# Minibinder substitutions against an SRPBCC domain-containing protein

The target is an SRPBCC domain-containing protein from Actinomycetota, possibly a single domain of it.

Target sequence: MTTTSPLAPVSAEAVVPVDPATAFDWYVHRPGRRHPAEGLSGRPSEIVYEPVVGGRWYERSDDGAEHDWGLVLEWDPPRRLVLAWMVGAVDGEWRFDPDPTHASRAELTFDAVEGGTRVRVVHDGLEAHGTGAESIRRGASTGWPEDLRDLARCVEDLVPGR

Starting binder: RRFDRFDDEDFWYELWEEMRQEFQRELERMFREAARRGGKISKEEKREIVREVWREYYEQFRELRERR

Backbone model:
Amino acid sequence: MTTTSPLAPVSAEAVVPVDPATAFDWYVHRPGRRHPAEGLSGRPSEIVYEPVVGGRWYERSDDGAEHDWGLVLEWDPPRRLVLAWMVGAVDGEWRFDPDPTHASRAELTFDAVEGGTRVRVVHDGLEAHGTGAESIRRGASTGWPEDLRDLARCVEDLVPGR
Amino acid sequence: RRFDRFDDEDFWYELWEEMRQEFQRELERMFREAARRGGKISKEEKREIVREVWREYYEQFRELRERR
């Protein structure tokens, strides 16, 4: 076999008590975030989604440096956001890989449900990352649930009368 | 020589900005063309365009790697 075997996708979901348009907007902007993300820079960072198809998806660390994570493949508020995940791993060290043949795909959906919005991620195609794919999958298995918990906390902090 | 730098990781990062901008320009071109034919383009039509342009981007990168 000349290619890496398929890996099981990573999925996560949460329900947040706001409508889908608000959930989408707050997912990509995280107003009132208390704990900045840490990513490739190892520094506190803001995560930026350029709101166009083909836009950048990247971190901006507190020293102003930018580190790309990938590209926006679909920008369809309030329901759907699709990202090309272009962060690979070499010997367990995560780094940006500009080769699109090594990209995986993360799909976020925002569906109206009783109690608010179900935000769901499915991250698949992880085998494209090659020998680092297991490292990416392990981190994503923890990171996606954590990302959605962070969204839920932002919503709790900012909804009036809470 | 400069040819020794094609396999350089820095070469691929430097090329990234150009290729991403080309990807964006081609998407914009195809969105404009589709809109010209029928006004607003549907979500499904946007997805089809993205898949086609991503495939071109994918193949362009593959071709550059194979020439090495």

All structures and binding outcomes here are computer predictions, not measurements.

## Tyrosine 13 to lysine, tryptophan 16 to isoleucine

Problem: How does this variant of the binder's first helix compare with the starting design, the current lead?

Solution: It ranks far worse and cannot be placed reliably. Originally, both rings touch the target's Phe96, and Trp16 also meets Asp68, Leu71, Met86 and Pro98. Losing aromatic surface may explain the drop.

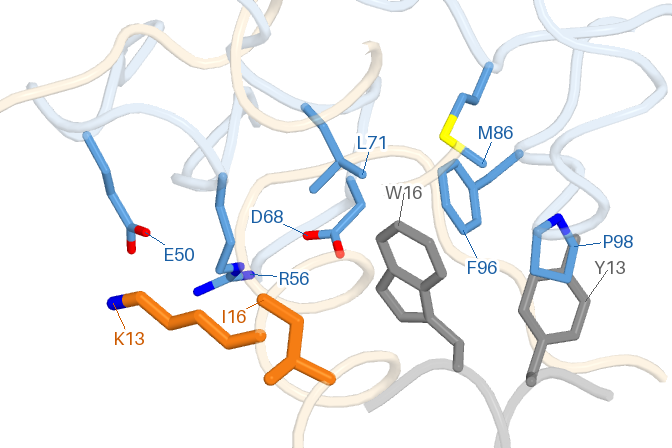
Lys13 and Ile16 overlaid on the earlier pose near target Phe96, with old side chains gray, new ones orange and target residues blue. The close-ups each come from a single predicted structure, whose polar contacts are dashed; the discussion ignores those that don't recur across predictions.

## Phenylalanine 23 to lysine, tyrosine 57 to tryptophan

Problem: What follows from one substitution in each helix?

Solution: The variant comes out far behind, its placement uncertain. Phe23 originally lies against the target's Gly54 and Leu71, and Tyr57 against Pro100. Charge near the leucine or extra bulk near the proline could be responsible.

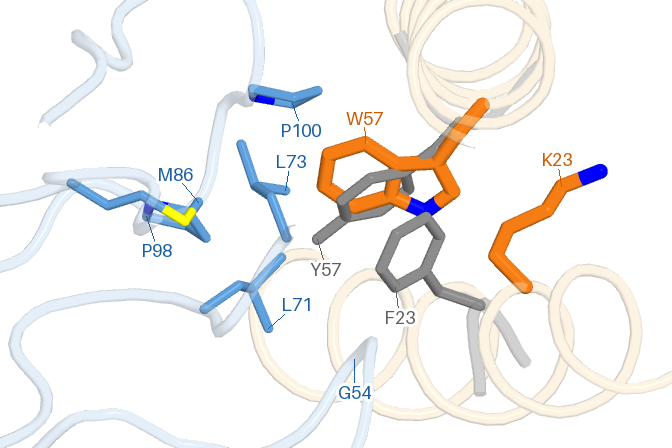
Lys23 and Trp57 with target Gly54, Leu71 and Pro100.

## Arginine 47 to lysine

Problem: Can lysine stand in for this second-helix arginine?

Solution: The variant ranks lower. Lys47 still touches the target's Glu74 and stays near the positive Arg80, but the salt bridge to Glu74 disappears. Arginine's longer, forked side chain probably reaches the carboxylate better.

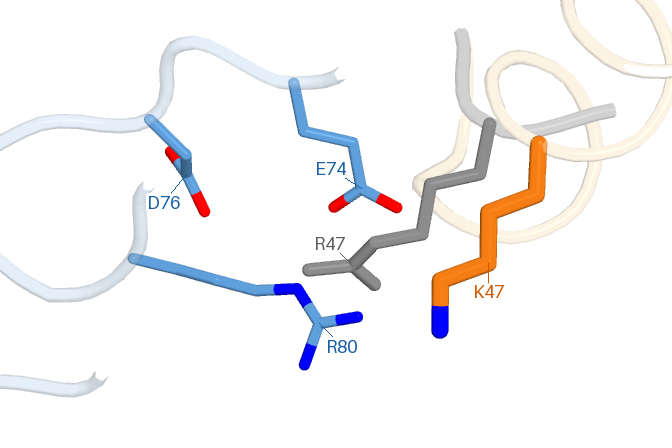
Lys47 with target Glu74 and Arg80.

## Phenylalanine 23 to asparagine, arginine 47 to tyrosine

Problem: How do two neutral replacements fare?

Solution: They are far inferior by the score, with no dependable binding mode. Asparagine offers little nonpolar surface to the target's Leu71, and tyrosine cannot form a salt bridge with Glu74. Either loss could matter.

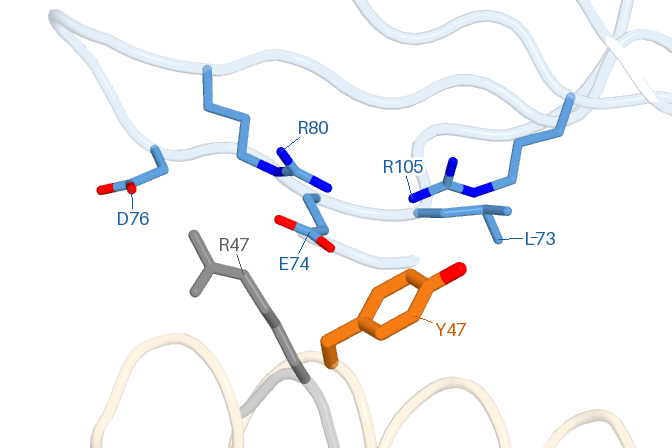
Tyr47 overlaid on the earlier pose near target Glu74 and Arg80.

## Phenylalanine 61 to arginine

Problem: What does a positive charge late in the second helix do?

Solution: The variant ranks far lower, and its pose is unresolved. Phe61 covers the target's Pro98, Asp99 and Pro100. Despite the aspartate, this proline-rich loop seems to prefer a nonpolar face.

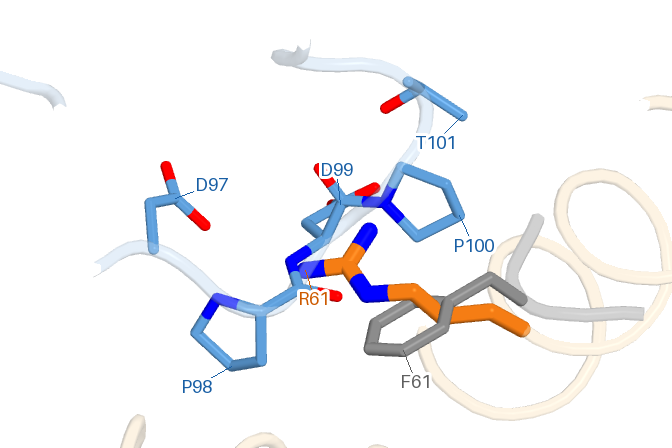
Arg61 overlaid on the earlier pose near target Pro98, Asp99 and Pro100.

## Arginine 20 to isoleucine

Problem: How does a branched hydrocarbon fare midway along the first helix?

Solution: It comes out behind. Ile20 keeps contact with the target's Leu71 but no longer reaches Arg56. Packing against that arginine may be worth more than relief from its like charge.

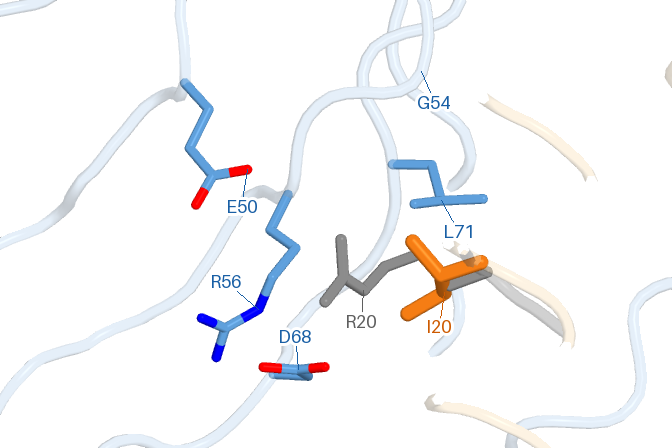
Ile20 with target Arg56 and Leu71.

## Lysine 43 to leucine, phenylalanine 61 to methionine

Problem: What happens with substitutions near both ends of the second helix?

Solution: The variant ranks worse, without a trustworthy pose. Leucine cannot reproduce the salt bridge from Lys43 to the target's Asp76, and methionine presents no ring to Pro98 and Pro100. Their effects cannot be separated.

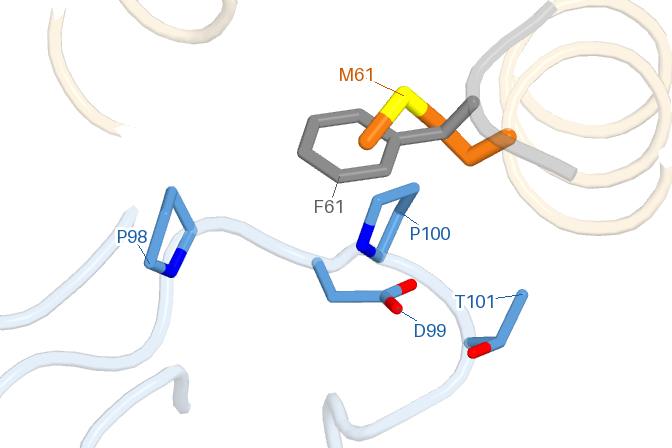
Met61 with target Pro98, Asp99 and Pro100.

## Valine 50 to aspartate, arginine 65 to isoleucine

Problem: How does the second helix respond to gaining an acid and losing a base?

Solution: The variant falls far behind and cannot be positioned with confidence. Val50 sits against the target's Val53 and Leu73, probably poor surroundings for a charge. Isoleucine also cannot replace Arg65's salt bridge to target Asp99 or hydrogen bond to Thr101.

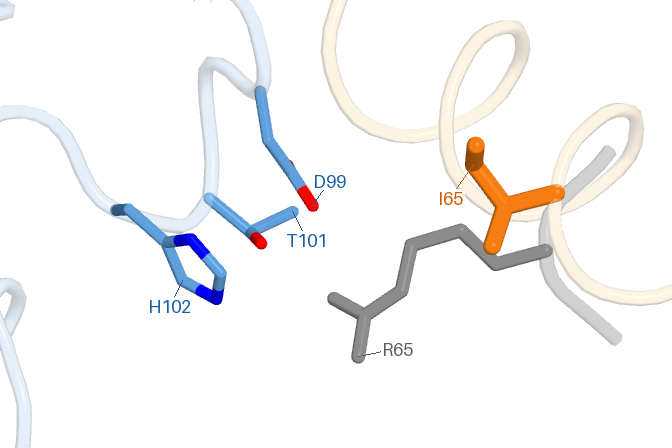
Ile65 overlaid on the earlier pose near target Asp99 and Thr101.

## Tyrosine 58 to methionine

Problem: How does a flexible chain compare with this second-helix ring?

Solution: It ranks better and becomes the current lead. Tyr58 touches only the target's Thr101, whereas Met58 also reaches Pro100, perhaps by bending to fit the loop. The gain comes even though binder Trp16 loses its hydrogen bond to target Asp68.

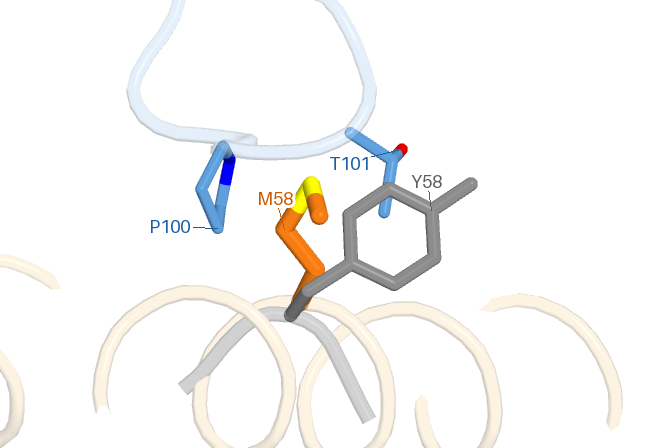
Met58 with target Pro100 and Thr101.

## Arginine 47 to phenylalanine, tyrosine 57 to methionine

Problem: With Met58 carried forward, how do these second-helix substitutions fare?

Solution: The variant ranks far worse. Phe47 touches the target's Glu74 and Asp76 but makes no salt bridge, while Met57 only grazes Pro100. Binder Val50 and Phe61 also lose contacts, and gains along the first helix evidently fail to compensate.

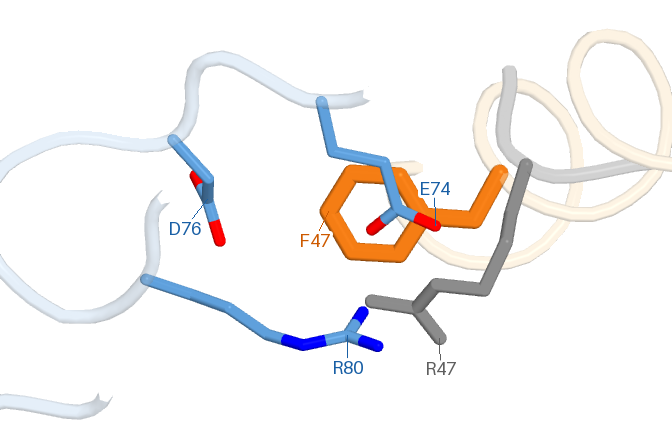
Phe47 with target Glu74, Asp76 and Arg80.

## Tyrosine 57 to phenylalanine

Problem: Does this second-helix hydroxyl matter?

Solution: The variant ranks about level, so the current lead stays. Phe57 rests against the target's Pro100 as tyrosine does, suggesting that the hydroxyl adds little.

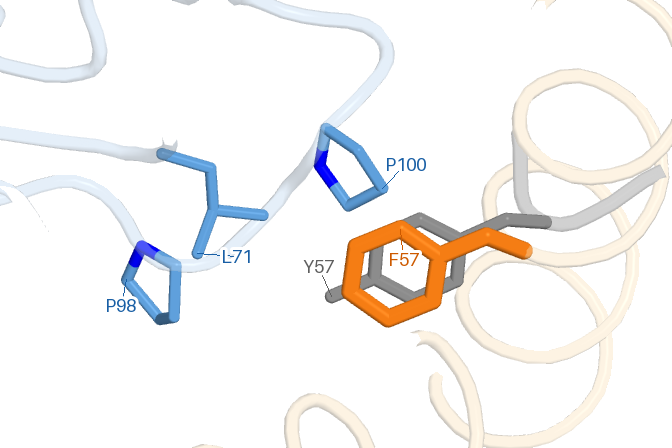
Phe57 with target Pro98 and Pro100.

## Phenylalanine 23 to glutamine, arginine 47 to alanine

Problem: What follows from an amide in the first helix and a methyl in the second?

Solution: The variant is far inferior by the score, with no reliable pose. Binder position 23 loses its ring beside the target's Gly54, and alanine cannot pair with Glu74. Both losses are plausible causes.

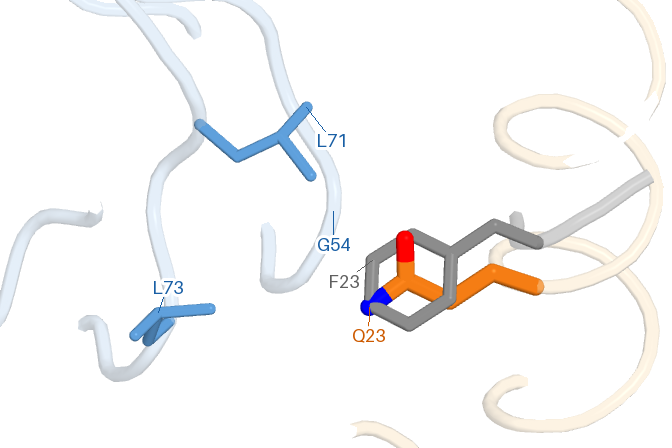
Gln23 with target Gly54 and Leu71.

## Glutamate 9 to aspartate, tyrosine 57 to leucine

Problem: How does a smaller side chain in each helix fare?

Solution: The prediction is roughly a tie, and neither substitution is kept. Asp9 merely brushes the target's Arg95, giving up glutamate's salt bridge, while Leu57 maintains contact with Pro100. Neither bridge nor ring appears essential, though contacts also shift elsewhere.

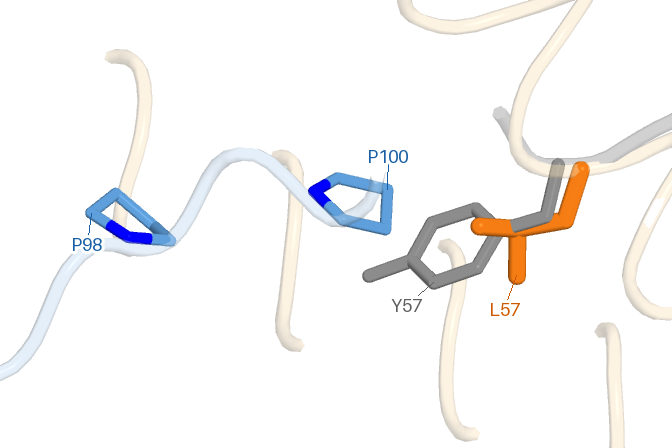
Leu57 with target Pro98 and Pro100.

## Arginine 2 to lysine, phenylalanine 6 to valine

Problem: What do substitutions in the binder's opening loop do?

Solution: The ranking is essentially unchanged, and the current lead stays. Neither position touches the target consistently, before or after, which probably explains the tolerance.

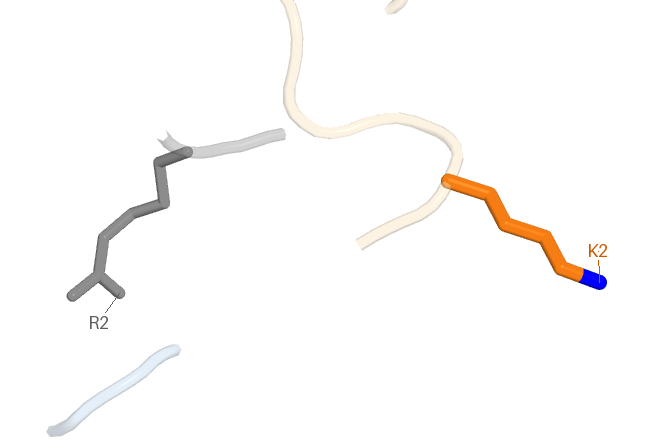
Lys2, with the old binder overlaid on the new pose and no target residue close enough to draw.

## Tryptophan 54 to methionine

Problem: How does methionine fare at the center of the second helix?

Solution: The variant comes out far behind. Trp54 spans the target's Leu71, Leu73, Ala84 and Pro100, whereas Met54 loses Ala84 and only skims the others. It is probably too slender to fill this hydrophobic site.

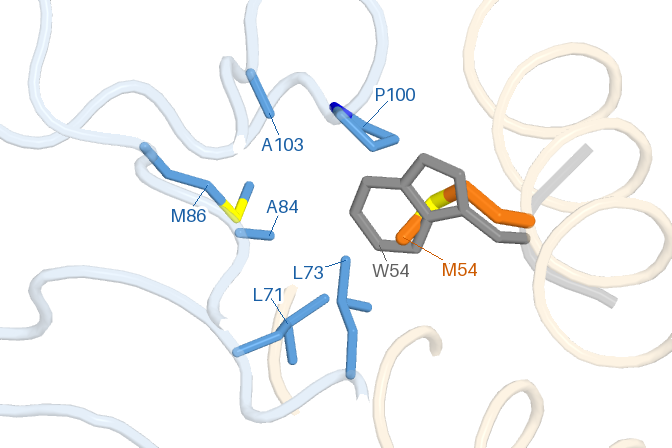
Met54 with target Leu71, Leu73, Ala84 and Pro100.

## Arginine 47 to tyrosine

Problem: What does this second-helix substitution do alone?

Solution: The variant ranks far lower. Tyr47 touches the target's Glu74 without a salt bridge, and binder Val50 loses contact with target Leu73. As with lysine, touching the glutamate seems a poor substitute for pairing with it.

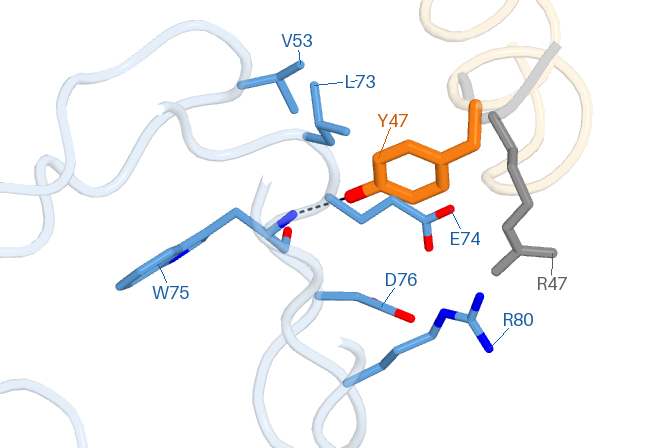
Tyr47 with target Leu73, Glu74 and Arg80.

## Tryptophan 16 to tyrosine, phenylalanine 61 to tryptophan

Problem: How does exchanging one ring in each helix fare?

Solution: The variant ranks higher and becomes the current lead. Tyr16 retains the target's Leu71, Met86, Phe96 and Pro98 as partners, and Trp61 retains Pro98, Asp99 and Pro100. Binder Arg62 newly touches target Thr101, while binder Gln24 loses a hydrogen bond to the target's Gly54 backbone. These contacts do not clearly explain the gain, and neither substitution can be credited alone.

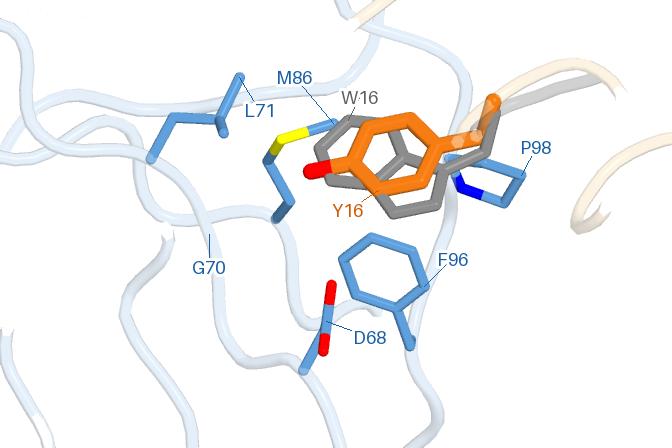
Tyr16 with target Leu71, Met86, Phe96 and Pro98.

## The resulting design

The best design carries Tyr16, Met58 and Trp61. It ranks far better than the start, and its interface is predicted with confidence.

Final binder: RRFDRFDDEDFWYELYEEMRQEFQRELERMFREAARRGGKISKEEKREIVREVWREYMEQWRELRERR

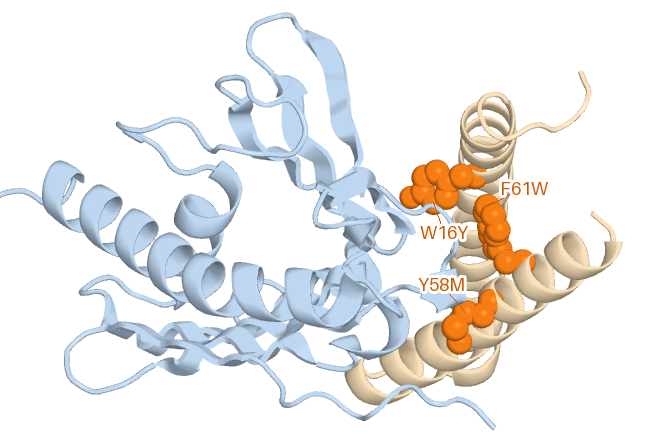
The final complex, with the target pale blue, the binder pale orange and side chains that differ from the start as orange spheres.

## What the target wants

The predictions favor broad nonpolar contact with charge pairs alongside. Single substitutions give the clearest evidence. The binder does best with Trp54 filling the site around target Leu71, Leu73, Ala84 and Pro100, Arg47 pairing with target Glu74, and Arg20 lying against target Arg56. Along the target's Pro98 to Thr101 stretch, the predictions favor methionine at binder position 58 and an aromatic ring at 61.

Paired substitutions suggest, less firmly, keeping rings at binder positions 13, 16 and 23, a nonpolar residue at 50, and Lys43 and Arg65 opposite target Asp76 and Asp99. Binder position 57 accepts tyrosine, phenylalanine or leucine, and positions 2, 6 and 9 appear tolerant.

The predictions argue against shrinking Trp54, putting charged or polar groups on the hydrophobic patches, and replacing either Arg20 or Arg47 merely because a like charge is nearby.